The site on this phosphopantetheine-binding protein from Actinomycetes posed a problem of mixed chemistry. Its helices and loops placed small hydrophobic side chains beside charged and amide groups, so a binder had to cover the greasy surface without stranding polar atoms away from water. The binder was a 118-residue nanobody. All structures and outcomes described here were model predictions, not experimental results.

Target sequence: MSVEELARLVAGVWAELLGVEVGVDDDFYGLGGHSLIAVRTAARLRAELGLRVPVRVIMENPTPNALAALLADAVASAAR

Starting nanobody: QVQLVESGGGLVQPGGSLRLSCVASGFTFSLGYVNWFRQAPGKEREFVAGVSGVDSYTYYADSVKGRFTVSRDDAKNTVYLQMNSLKPEDTGVYYCKRWYVEDWSELWGQGTQVTVSS

Structure prediction before any mutation:
């Protein structure tokens, strides 16, 4: 998946969990995100991508674009 | 061992420009994913902008959109942050950072000071 596709996936996950529309540059904390939402995000990323992403990493990459850039590297690394 | 080294900081007047560099050195072929952060005195470190390793996709914090541009030169293992229309609020130490996705460890540079003042 491209970074752009991954950013839309993340934004979609956060939109579902937070109950609001989420743009790919919207800040997780400004949308009402917190550690419990990050835990649910990690579970969804494991289900959708097969990646085990620590909650800390999700909370420290707080826009769909920032997190997606990291996820793209992780997907590429796992495929090797 | 890979190191990240930032450079290009300095003193500049409001409205001015600077270009920061983040150079990877050591035994590596690629920078991959890189983010820029900044920290003003008495404040927490905040995300500024970044670029992916896979697609060279760039992304920005709202406070810098339209003023800052990230780019990369993989031949030089370098990521750049072009900062235009600088404001006093942009003052701080600028860091580049990446995650190692294999074990989720972090790699930070040592930082470069940017001061925007008349």
């Amino acid at each position: 998946m491209s970074v752009e596709e991954l950013a839309r996936l993340v934004a979609g996950v956060w939109a579902e969990l937070l109950g609001v529309e989420v743009g790919v540059d919207d800040d997780f904390y400004g949308l009402g995100g917190h550690s419990l939402i990050a835990v649910r995000t990690a579970a969804r990323l494991r289900a959708e991508l097969g990646l085990r992403v620590p909650v800390r990493v999700i909370m420290e990459n707080p826009t769909p674009n920032a997190l997606a850039a990291l996820l793209a590297d992780a997907v590429a690394s796992a495929a090797r | 061992q890979v190191q990240l080294v930032e450079s290009g900081g300095g003193l500049v007047q409001p409205g001015g420009s600077l270009r920061l560099s983040c150079v990877a050195s050591g035994f590596t072929f690629s920078l991959g994913y890189v983010n820029w952060f900044r920290q003003a005195p008495g404040k927490e470190r905040e995300f500024v902008a970044g670029v992916s390793g896979v697609d060279s996709y760039t992304y920005y914090a709202d406070s810098v959109k339209g003023r800052f541009t990230v780019s990369r030169d993989d031949a030089k293992n370098t990521v750049y942050l072009q900062m235009n229309s600088l404001k006093p609020e942009d003052t701080g130490v600028y860091y580049c950072k990446r995650w190692y996705v294999e074990d989720w460890s972090e790699l930070w540079g040592q930082g470069t000071q940017v001061t925007v003042s008349s």

Numbering ran sequentially along each chain, not by an antibody scheme, and residues belong to the binder unless marked as the target's. Each mutant was made from and compared with the best design so far, called the parent sequence.

## Mutant 1: Val54Ile

With Val54Ile in place, predicted binding stayed about level. In CDR2, valine had rested against target Ala72 and Asp73. Isoleucine kept only the aspartate as a partner, adding a backbone hydrogen bond to it. The trade appeared roughly even, and the parent sequence was retained.

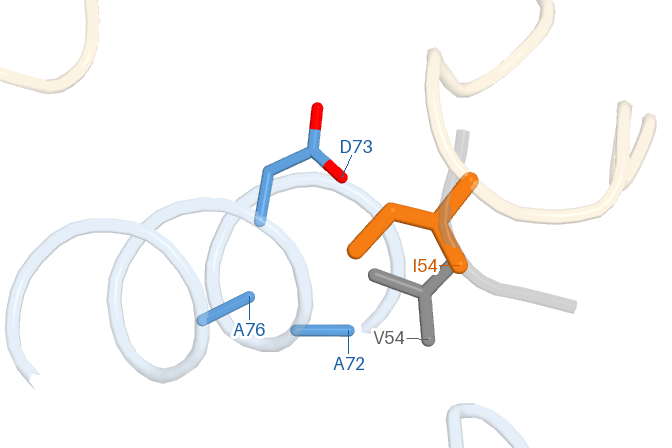
Val54Ile, with the old side chain in gray, the new one in orange, and target Ala72, Asp73 and Ala76 in blue. Each close-up shows one of several predicted models, with close polar atoms joined by dashes; the text counts only contacts that most of the models share.

## Mutant 2: Glu106Asp

With Glu106Asp, the nanobody ranked above the parent sequence in predicted binding, and the replacement was carried forward. Either acid at this CDR3 position formed a salt bridge with target Arg56 while lying near the like charge of target Glu60. Binder Lys97 also came close to target Arg56, hardly a favorable pairing, so the contacts did not explain the gain.

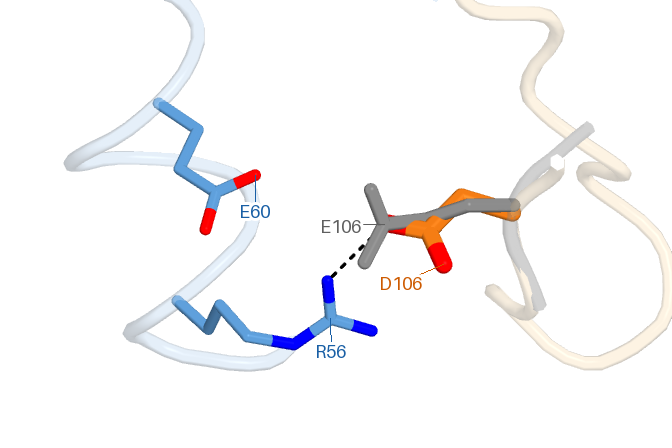
Glu106Asp beside target Arg56 and Glu60.

## Mutant 3: Tyr57Glu + Tyr59Ser + Asp106Tyr

Once Tyr57Glu + Tyr59Ser + Asp106Tyr was made, the nanobody was expected to bind far worse, and the mutant was dropped. The CDR2 tyrosines had together covered target Val3, Asn65, Ala66 and Ala69, while Asp106 had paired with target Arg56. No reliable pose emerged. Losing both aromatic surface and a salt bridge was a plausible cause, though the blame could not be divided.

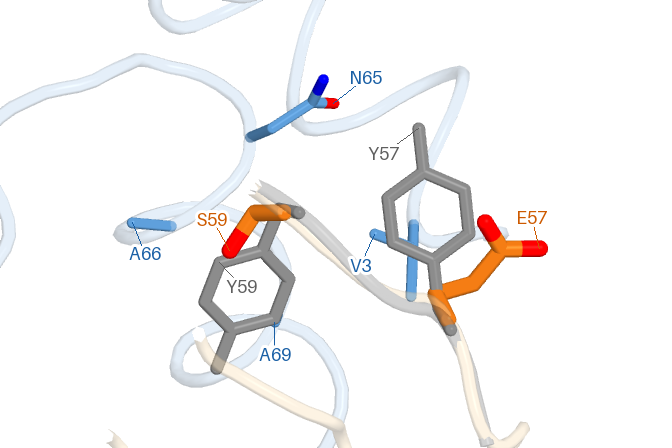
Tyr59Ser and Tyr57Glu laid onto the earlier design's pose, with target Val3, Asn65, Ala66 and Ala69.

## Mutant 4: Trp99Tyr

The model estimated that Trp99Tyr boosted binding, and this mutant became the parent sequence. The CDR3 tryptophan had lain against target Arg56, Val57, Glu60 and Leu70. Tyrosine still covered target Val57 and Leu70 but hydrogen-bonded to target Glu60 and Asn61. A ring tipped with a hydroxyl seemed to suit this border between greasy and polar surface.

Elsewhere, Arg98 gained a salt bridge with target Asp73, Val54 lost its hold on that aspartate, and Tyr57 lost its hydrogen bond to target Asn65.

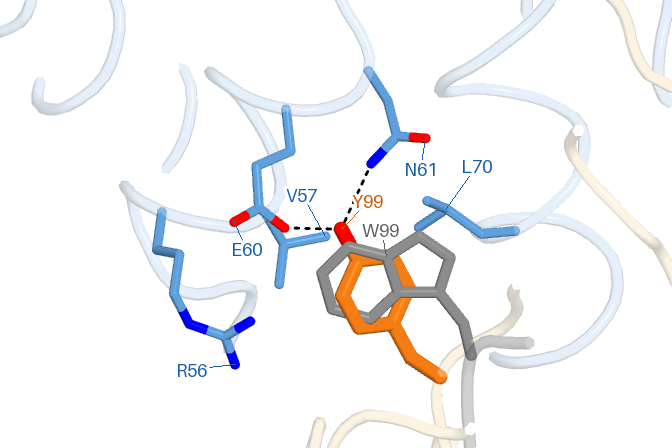
Trp99Tyr among target Arg56, Val57, Glu60, Asn61 and Leu70.

## Mutant 5: Val54Lys + Asp55Trp + Lys97Asn

For the binder carrying Val54Lys + Asp55Trp + Lys97Asn, modelled association was strongly disfavored, so the parent sequence stood. In CDR2, Lys54 gave up valine's contact with target Ala72 and only grazed target Asp73, while Trp55 kept target Val3 and picked up that alanine. In CDR3, Asn97 lost lysine's salt bridge to target Glu60, which framework Phe37 now touched. The bridge from Arg98 to target Asp73 also broke. The new packing apparently could not repay the lost charge pairs.

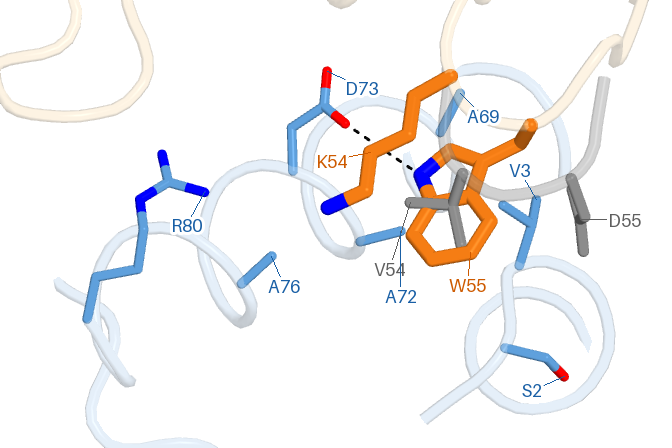
Asp55Trp and Val54Lys near target Val3, Ala72 and Asp73.

## Mutant 6: Trp104Val

Trp104Val greatly weakened predicted affinity and was discarded. This CDR3 tryptophan had nestled among target Val53, Pro54, Val57, Leu70 and Ala74. It had also hydrogen-bonded to the backbone of target Arg52 and, through its own backbone, to target Arg56. The mutant could not be placed with confidence. Valine is hydrophobic too, but probably offered too little reach, and its side chain cannot donate a hydrogen bond.

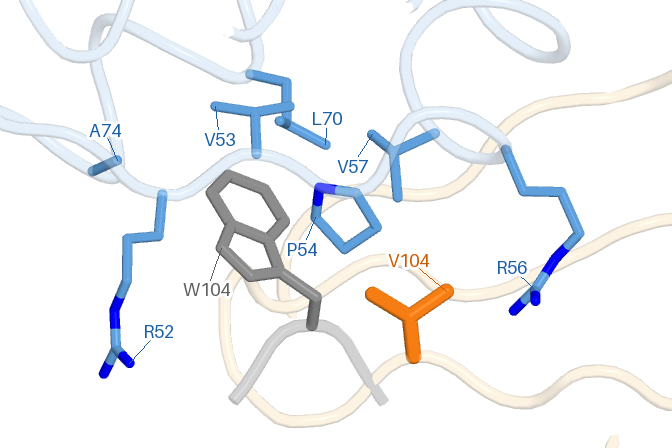
Trp104Val with target Arg52, Val53, Pro54, Val57, Leu70 and Ala74.

## Mutant 7: Asp55Gln + Tyr59Glu + Arg98Gly

With Asp55Gln + Tyr59Glu + Arg98Gly in place, computed binding fell sharply, and none was kept. Asp55 had touched target Val3, Tyr59 had covered target Asn65, Ala66 and Ala69, and Arg98 had paired with target Asp73. None of the new residues held a lasting contact. The pose shifted and Asn35 lost its hydrogen bond to target Asn61, so the disturbance spread beyond the replaced positions.

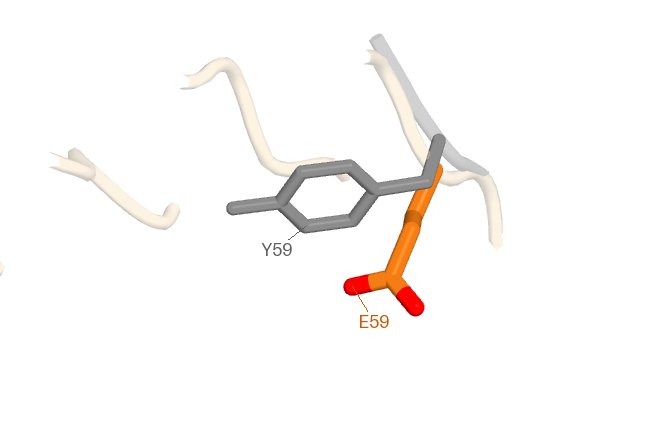
Tyr59Glu, with the old binder laid onto the new pose and no target residue near enough to draw.

## Mutant 8: Tyr99Phe

With Tyr99Phe, the nanobody ranked far below the parent sequence as a predicted binder, so tyrosine stayed. Phenylalanine preserved the packing against target Val57 and Leu70 but lost the hydrogen bonds to target Glu60 and Asn61. Nearby, Tyr33 gained bonds to target Asn61 and the target Ala66 backbone, while its packing and Arg98's salt bridge at target Asp73 disappeared. Since only a hydroxyl had been removed, this was good evidence that the group mattered.

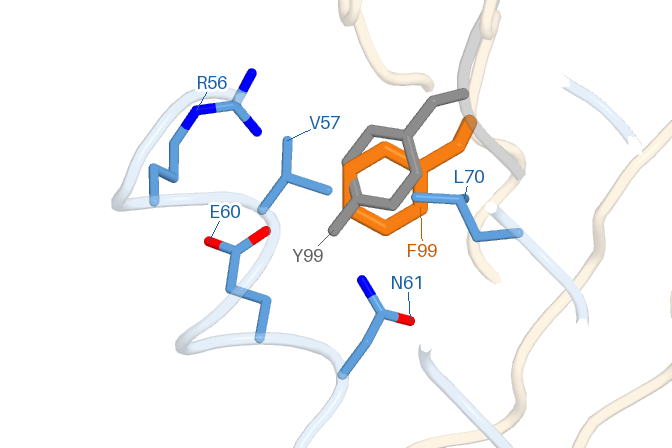
Tyr99Phe facing target Val57, Glu60, Asn61 and Leu70.

## Mutant 9: Tyr57Gln

When Tyr57Gln was made, the nanobody was predicted to bind much worse, and the parent sequence remained. The ring had leaned on target Val3 and Asn65, whereas glutamine found no stable partner. New contacts elsewhere, including Tyr59 against target Val3, did not compensate, and Arg98 again lost its salt bridge. A flexible amide seemed a poor substitute for a flat packing surface.

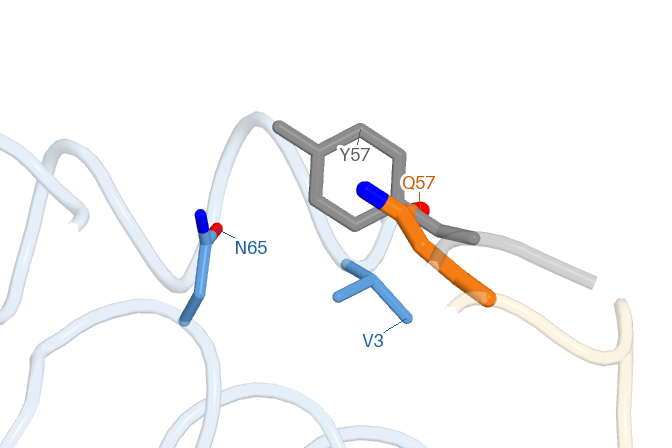
Tyr57Gln next to target Val3 and Asn65.

## Mutant 10: Tyr59Gln

The model estimated that Tyr59Gln greatly diminished binding, and it was set aside. Glutamine still touched target Asn65 and Ala66 and added a hydrogen bond to target Thr63, but it no longer reached target Ala69. Framework Phe47 parted from target Pro62, and Tyr33 and Arg98 lost contacts with target Asp73. The new bond was probably worth less than the ring's broad coverage.

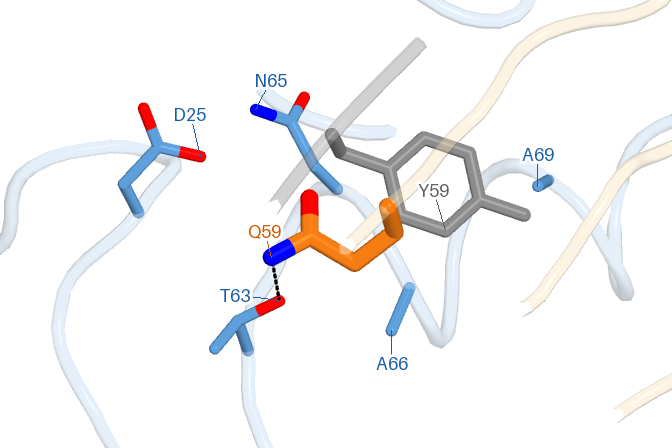
Tyr59Gln with target Thr63, Asn65, Ala66 and Ala69.

## Mutant 11: Ser30Asp + Tyr99Trp + Asp106Ser

For the binder carrying Ser30Asp + Tyr99Trp + Asp106Ser, predicted association was heavily disfavored, and the parent sequence was kept. In CDR1, Asp30 formed a salt bridge with target Arg80 where serine had been idle. However, Trp99 exchanged the hydrogen bonds to target Glu60 and Asn61 for packing, Ser106 lost the bridge to target Arg56, and Arg98 let go of target Asp73. Those losses presumably outweighed the gains, which included new hydrogen bonds from Tyr33, Ser52 and Val54.

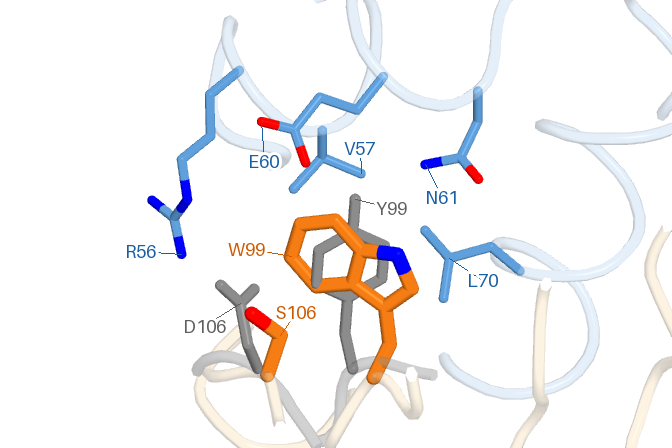
Tyr99Trp and Asp106Ser near target Arg56, Val57, Glu60, Asn61 and Leu70.

## Mutant 12: Tyr33Asp + Asp55Tyr + Trp104Phe

Tyr33Asp + Asp55Tyr + Trp104Phe severely weakened computed affinity and was not adopted. In CDR1, Tyr33 had covered target Ala69, Leu70 and Asp73, while Asp55 had touched target Val3. Without a trustworthy pose, any explanation was tentative: Asp33 may have repelled target Asp73, and Phe104 lacked the ring NH needed to bond to the backbone of target Arg52.

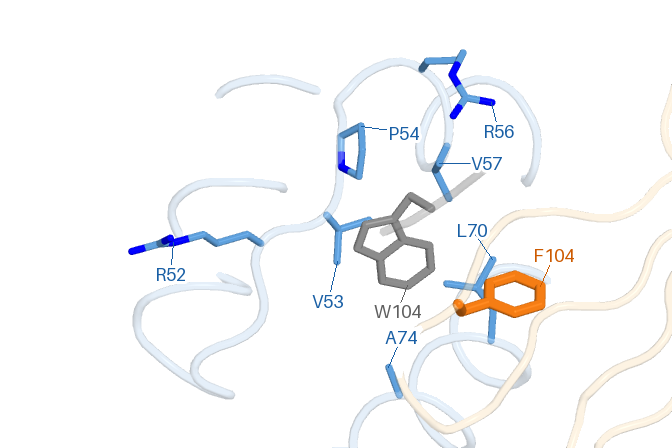
Trp104Phe laid onto the earlier design's pose, with target Arg52, Val53, Pro54, Val57 and Leu70.

## Mutant 13: Tyr33Phe + Tyr99Ile + Trp104Leu

With Tyr33Phe + Tyr99Ile + Trp104Leu in place, predicted binding dropped steeply, leaving the parent sequence unchanged. The original rings had all converged on target Leu70, and the mutant had no dependable pose. Each replacement was hydrophobic but removed a hydrogen-bonding group, including those that had engaged target Glu60, Asn61 and Arg52. Greasiness alone appeared insufficient.

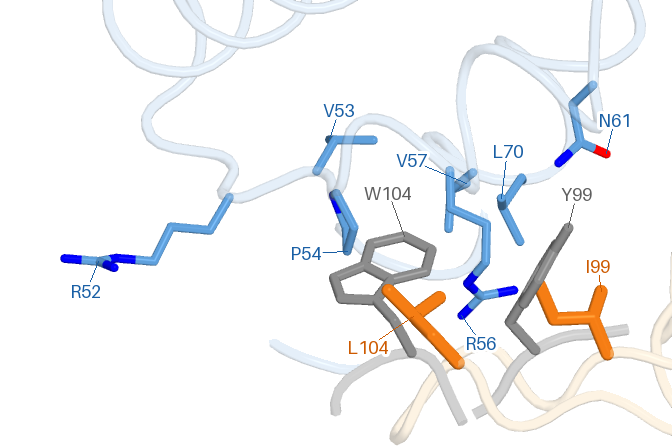
Trp104Leu and Tyr99Ile with target Arg52, Pro54, Val57, Asn61 and Leu70.

## Mutant 14: Gly53Arg + Tyr59Asn + Trp104Leu

With Gly53Arg + Tyr59Asn + Trp104Leu, the design ranked far below the parent sequence in modelled binding and was dropped. Gly53 had merely brushed target Asp73, but Tyr59 had covered the patch around target Ala66, and Trp104 the one around target Val57. The new contacts could not be assigned confidently. Both rings had already proved sensitive to single replacements, so either loss might have sufficed.

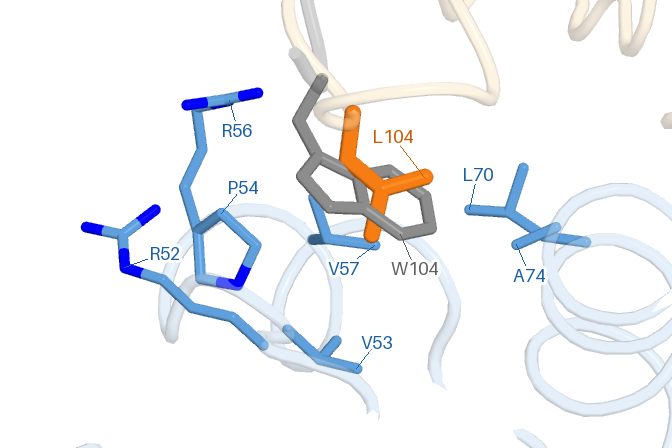
Trp104Leu beside target Val53, Pro54, Val57, Leu70 and Ala74.

## Mutant 15: Tyr33Val + Gly53Lys + Tyr57Phe

After Tyr33Val + Gly53Lys + Tyr57Phe was made, the nanobody was expected to bind better, and all three entered the parent sequence. Val33 kept the packing against target Ala69, Leu70 and Asp73 but lost the backbone hydrogen bond to that aspartate, which Lys53, like glycine, only skimmed. Phe57 still lay against target Val3 and Asn65, suggesting that a ring without a hydroxyl was enough there.

Phe37 gained contact with target Glu60. Arg98 lost its salt bridge, which therefore seemed dispensable despite its absence from several poor mutants. The contacts did not clearly explain the gain, and no single replacement could be credited.

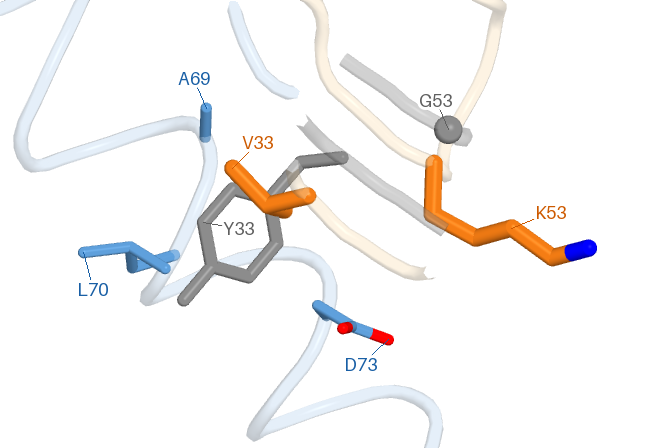
Tyr33Val and Gly53Lys near target Ala69, Leu70 and Asp73.

## Mutant 16: Phe29Leu + Leu31Thr + Asp55Glu

The model estimated that Phe29Leu + Leu31Thr + Asp55Glu strengthened binding, and the set was carried forward. None of the old residues had a steady contact in the parent sequence. In CDR1, Leu29 still had none and Thr31 scarcely reached target Asp73, while Glu55 in CDR2 just grazed target Val3.

The benefit may have been indirect. Lys53 now formed a salt bridge with target Asp73 as Val33 withdrew from it, Lys65 packed against target Asp25, and Asp62 no longer sat near the like charge of target Asp26.

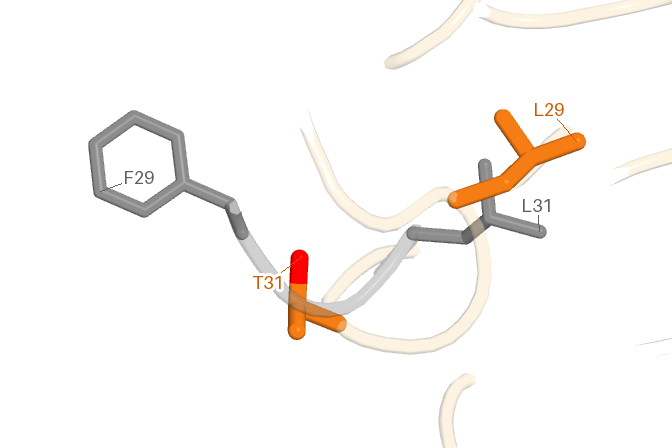
Leu31Thr and Phe29Leu, with no target residue close enough to appear.

## Mutant 17: Ser52Ala + Tyr99Arg + Val101Ile

For the binder carrying Ser52Ala + Tyr99Arg + Val101Ile, computed association was strongly disfavored, and the parent sequence stood. Ala52 in CDR2 made fuller contact with target Ala69, while Ile101 in CDR3 kept target Asp73 but lost target Ala74. Arg99 retained tyrosine's packing and replaced its hydrogen bonds with a salt bridge to target Glu60, but it sat near positively charged target Arg56. Lys97 lost its own bridge to that glutamate, so the mutant may simply have swapped charge pairs while giving up the hydroxyl.

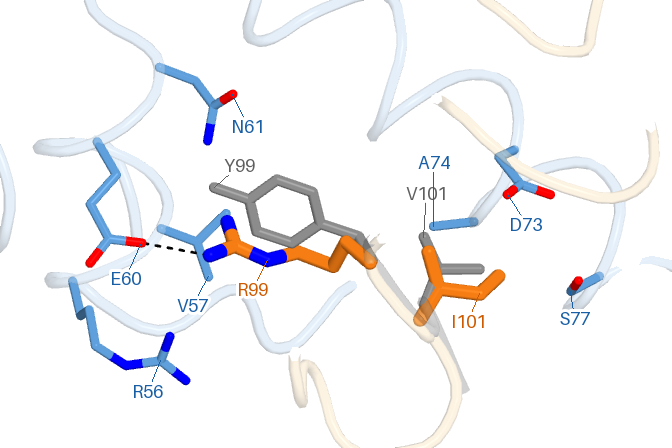
Tyr99Arg and Val101Ile with target Arg56, Glu60, Asn61, Asp73 and Ala74.

## Mutant 18: Tyr59Asp

Tyr59Asp greatly weakened predicted affinity and was rejected. Like glutamine, aspartate bonded to target Thr63 and touched target Asn65 and Ala66 while losing target Ala69. It also brought a negative charge near target Asp25. Repulsion may have contributed, but neutral glutamine had fared badly too, pointing to the missing ring as the shared cause.

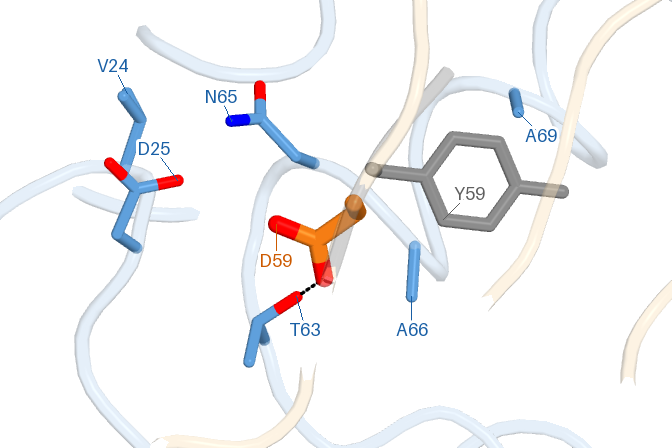
Tyr59Asp among target Asp25, Thr63, Asn65, Ala66 and Ala69.

## What the predictions favored

The best design overall was mutant 16, which differed from the start by Phe29Leu + Leu31Thr + Tyr33Val + Gly53Lys + Asp55Glu + Tyr57Phe + Trp99Tyr + Glu106Asp. It ranked far above the starting nanobody in predicted binding, with a confidently modelled interface.

Final sequence: QVQLVESGGGLVQPGGSLRLSCVASGFTLSTGVVNWFRQAPGKEREFVAGVSKVESFTYYADSVKGRFTVSRDDAKNTVYLQMNSLKPEDTGVYYCKRYYVEDWSDLWGQGTQVTVSS

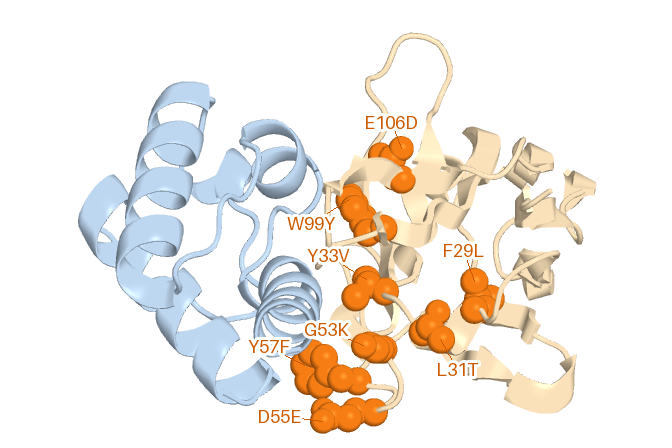
The whole final complex, with the target in pale blue, the binder in pale orange, and side chains that differ from the start as orange spheres.

The predictions favored an interface carried by aromatic side chains. In CDR3, position 104 was best served by tryptophan, which spanned the hydrophobic patch and bonded to the backbone of target Arg52. Position 99 preferred tyrosine, with its ring on target Val57 and Leu70 and its hydroxyl at target Glu60 and Asn61. In CDR2, position 59 favored tyrosine over every polar replacement tried, and position 57 accepted tyrosine or phenylalanine. Position 33, by contrast, could manage with valine.

Around this core, the favored design matched charges: Lys97 with target Glu60, Asp106 with target Arg56, Lys53 with target Asp73, and Lys65 with target Asp25, although no mutant isolated the worth of these bridges. The predictions argued against shrinking Trp104, removing the hydroxyl of Tyr99, or putting acids or amides at positions 57 and 59. A new hydrogen bond or salt bridge never made up for the loss of one of those rings.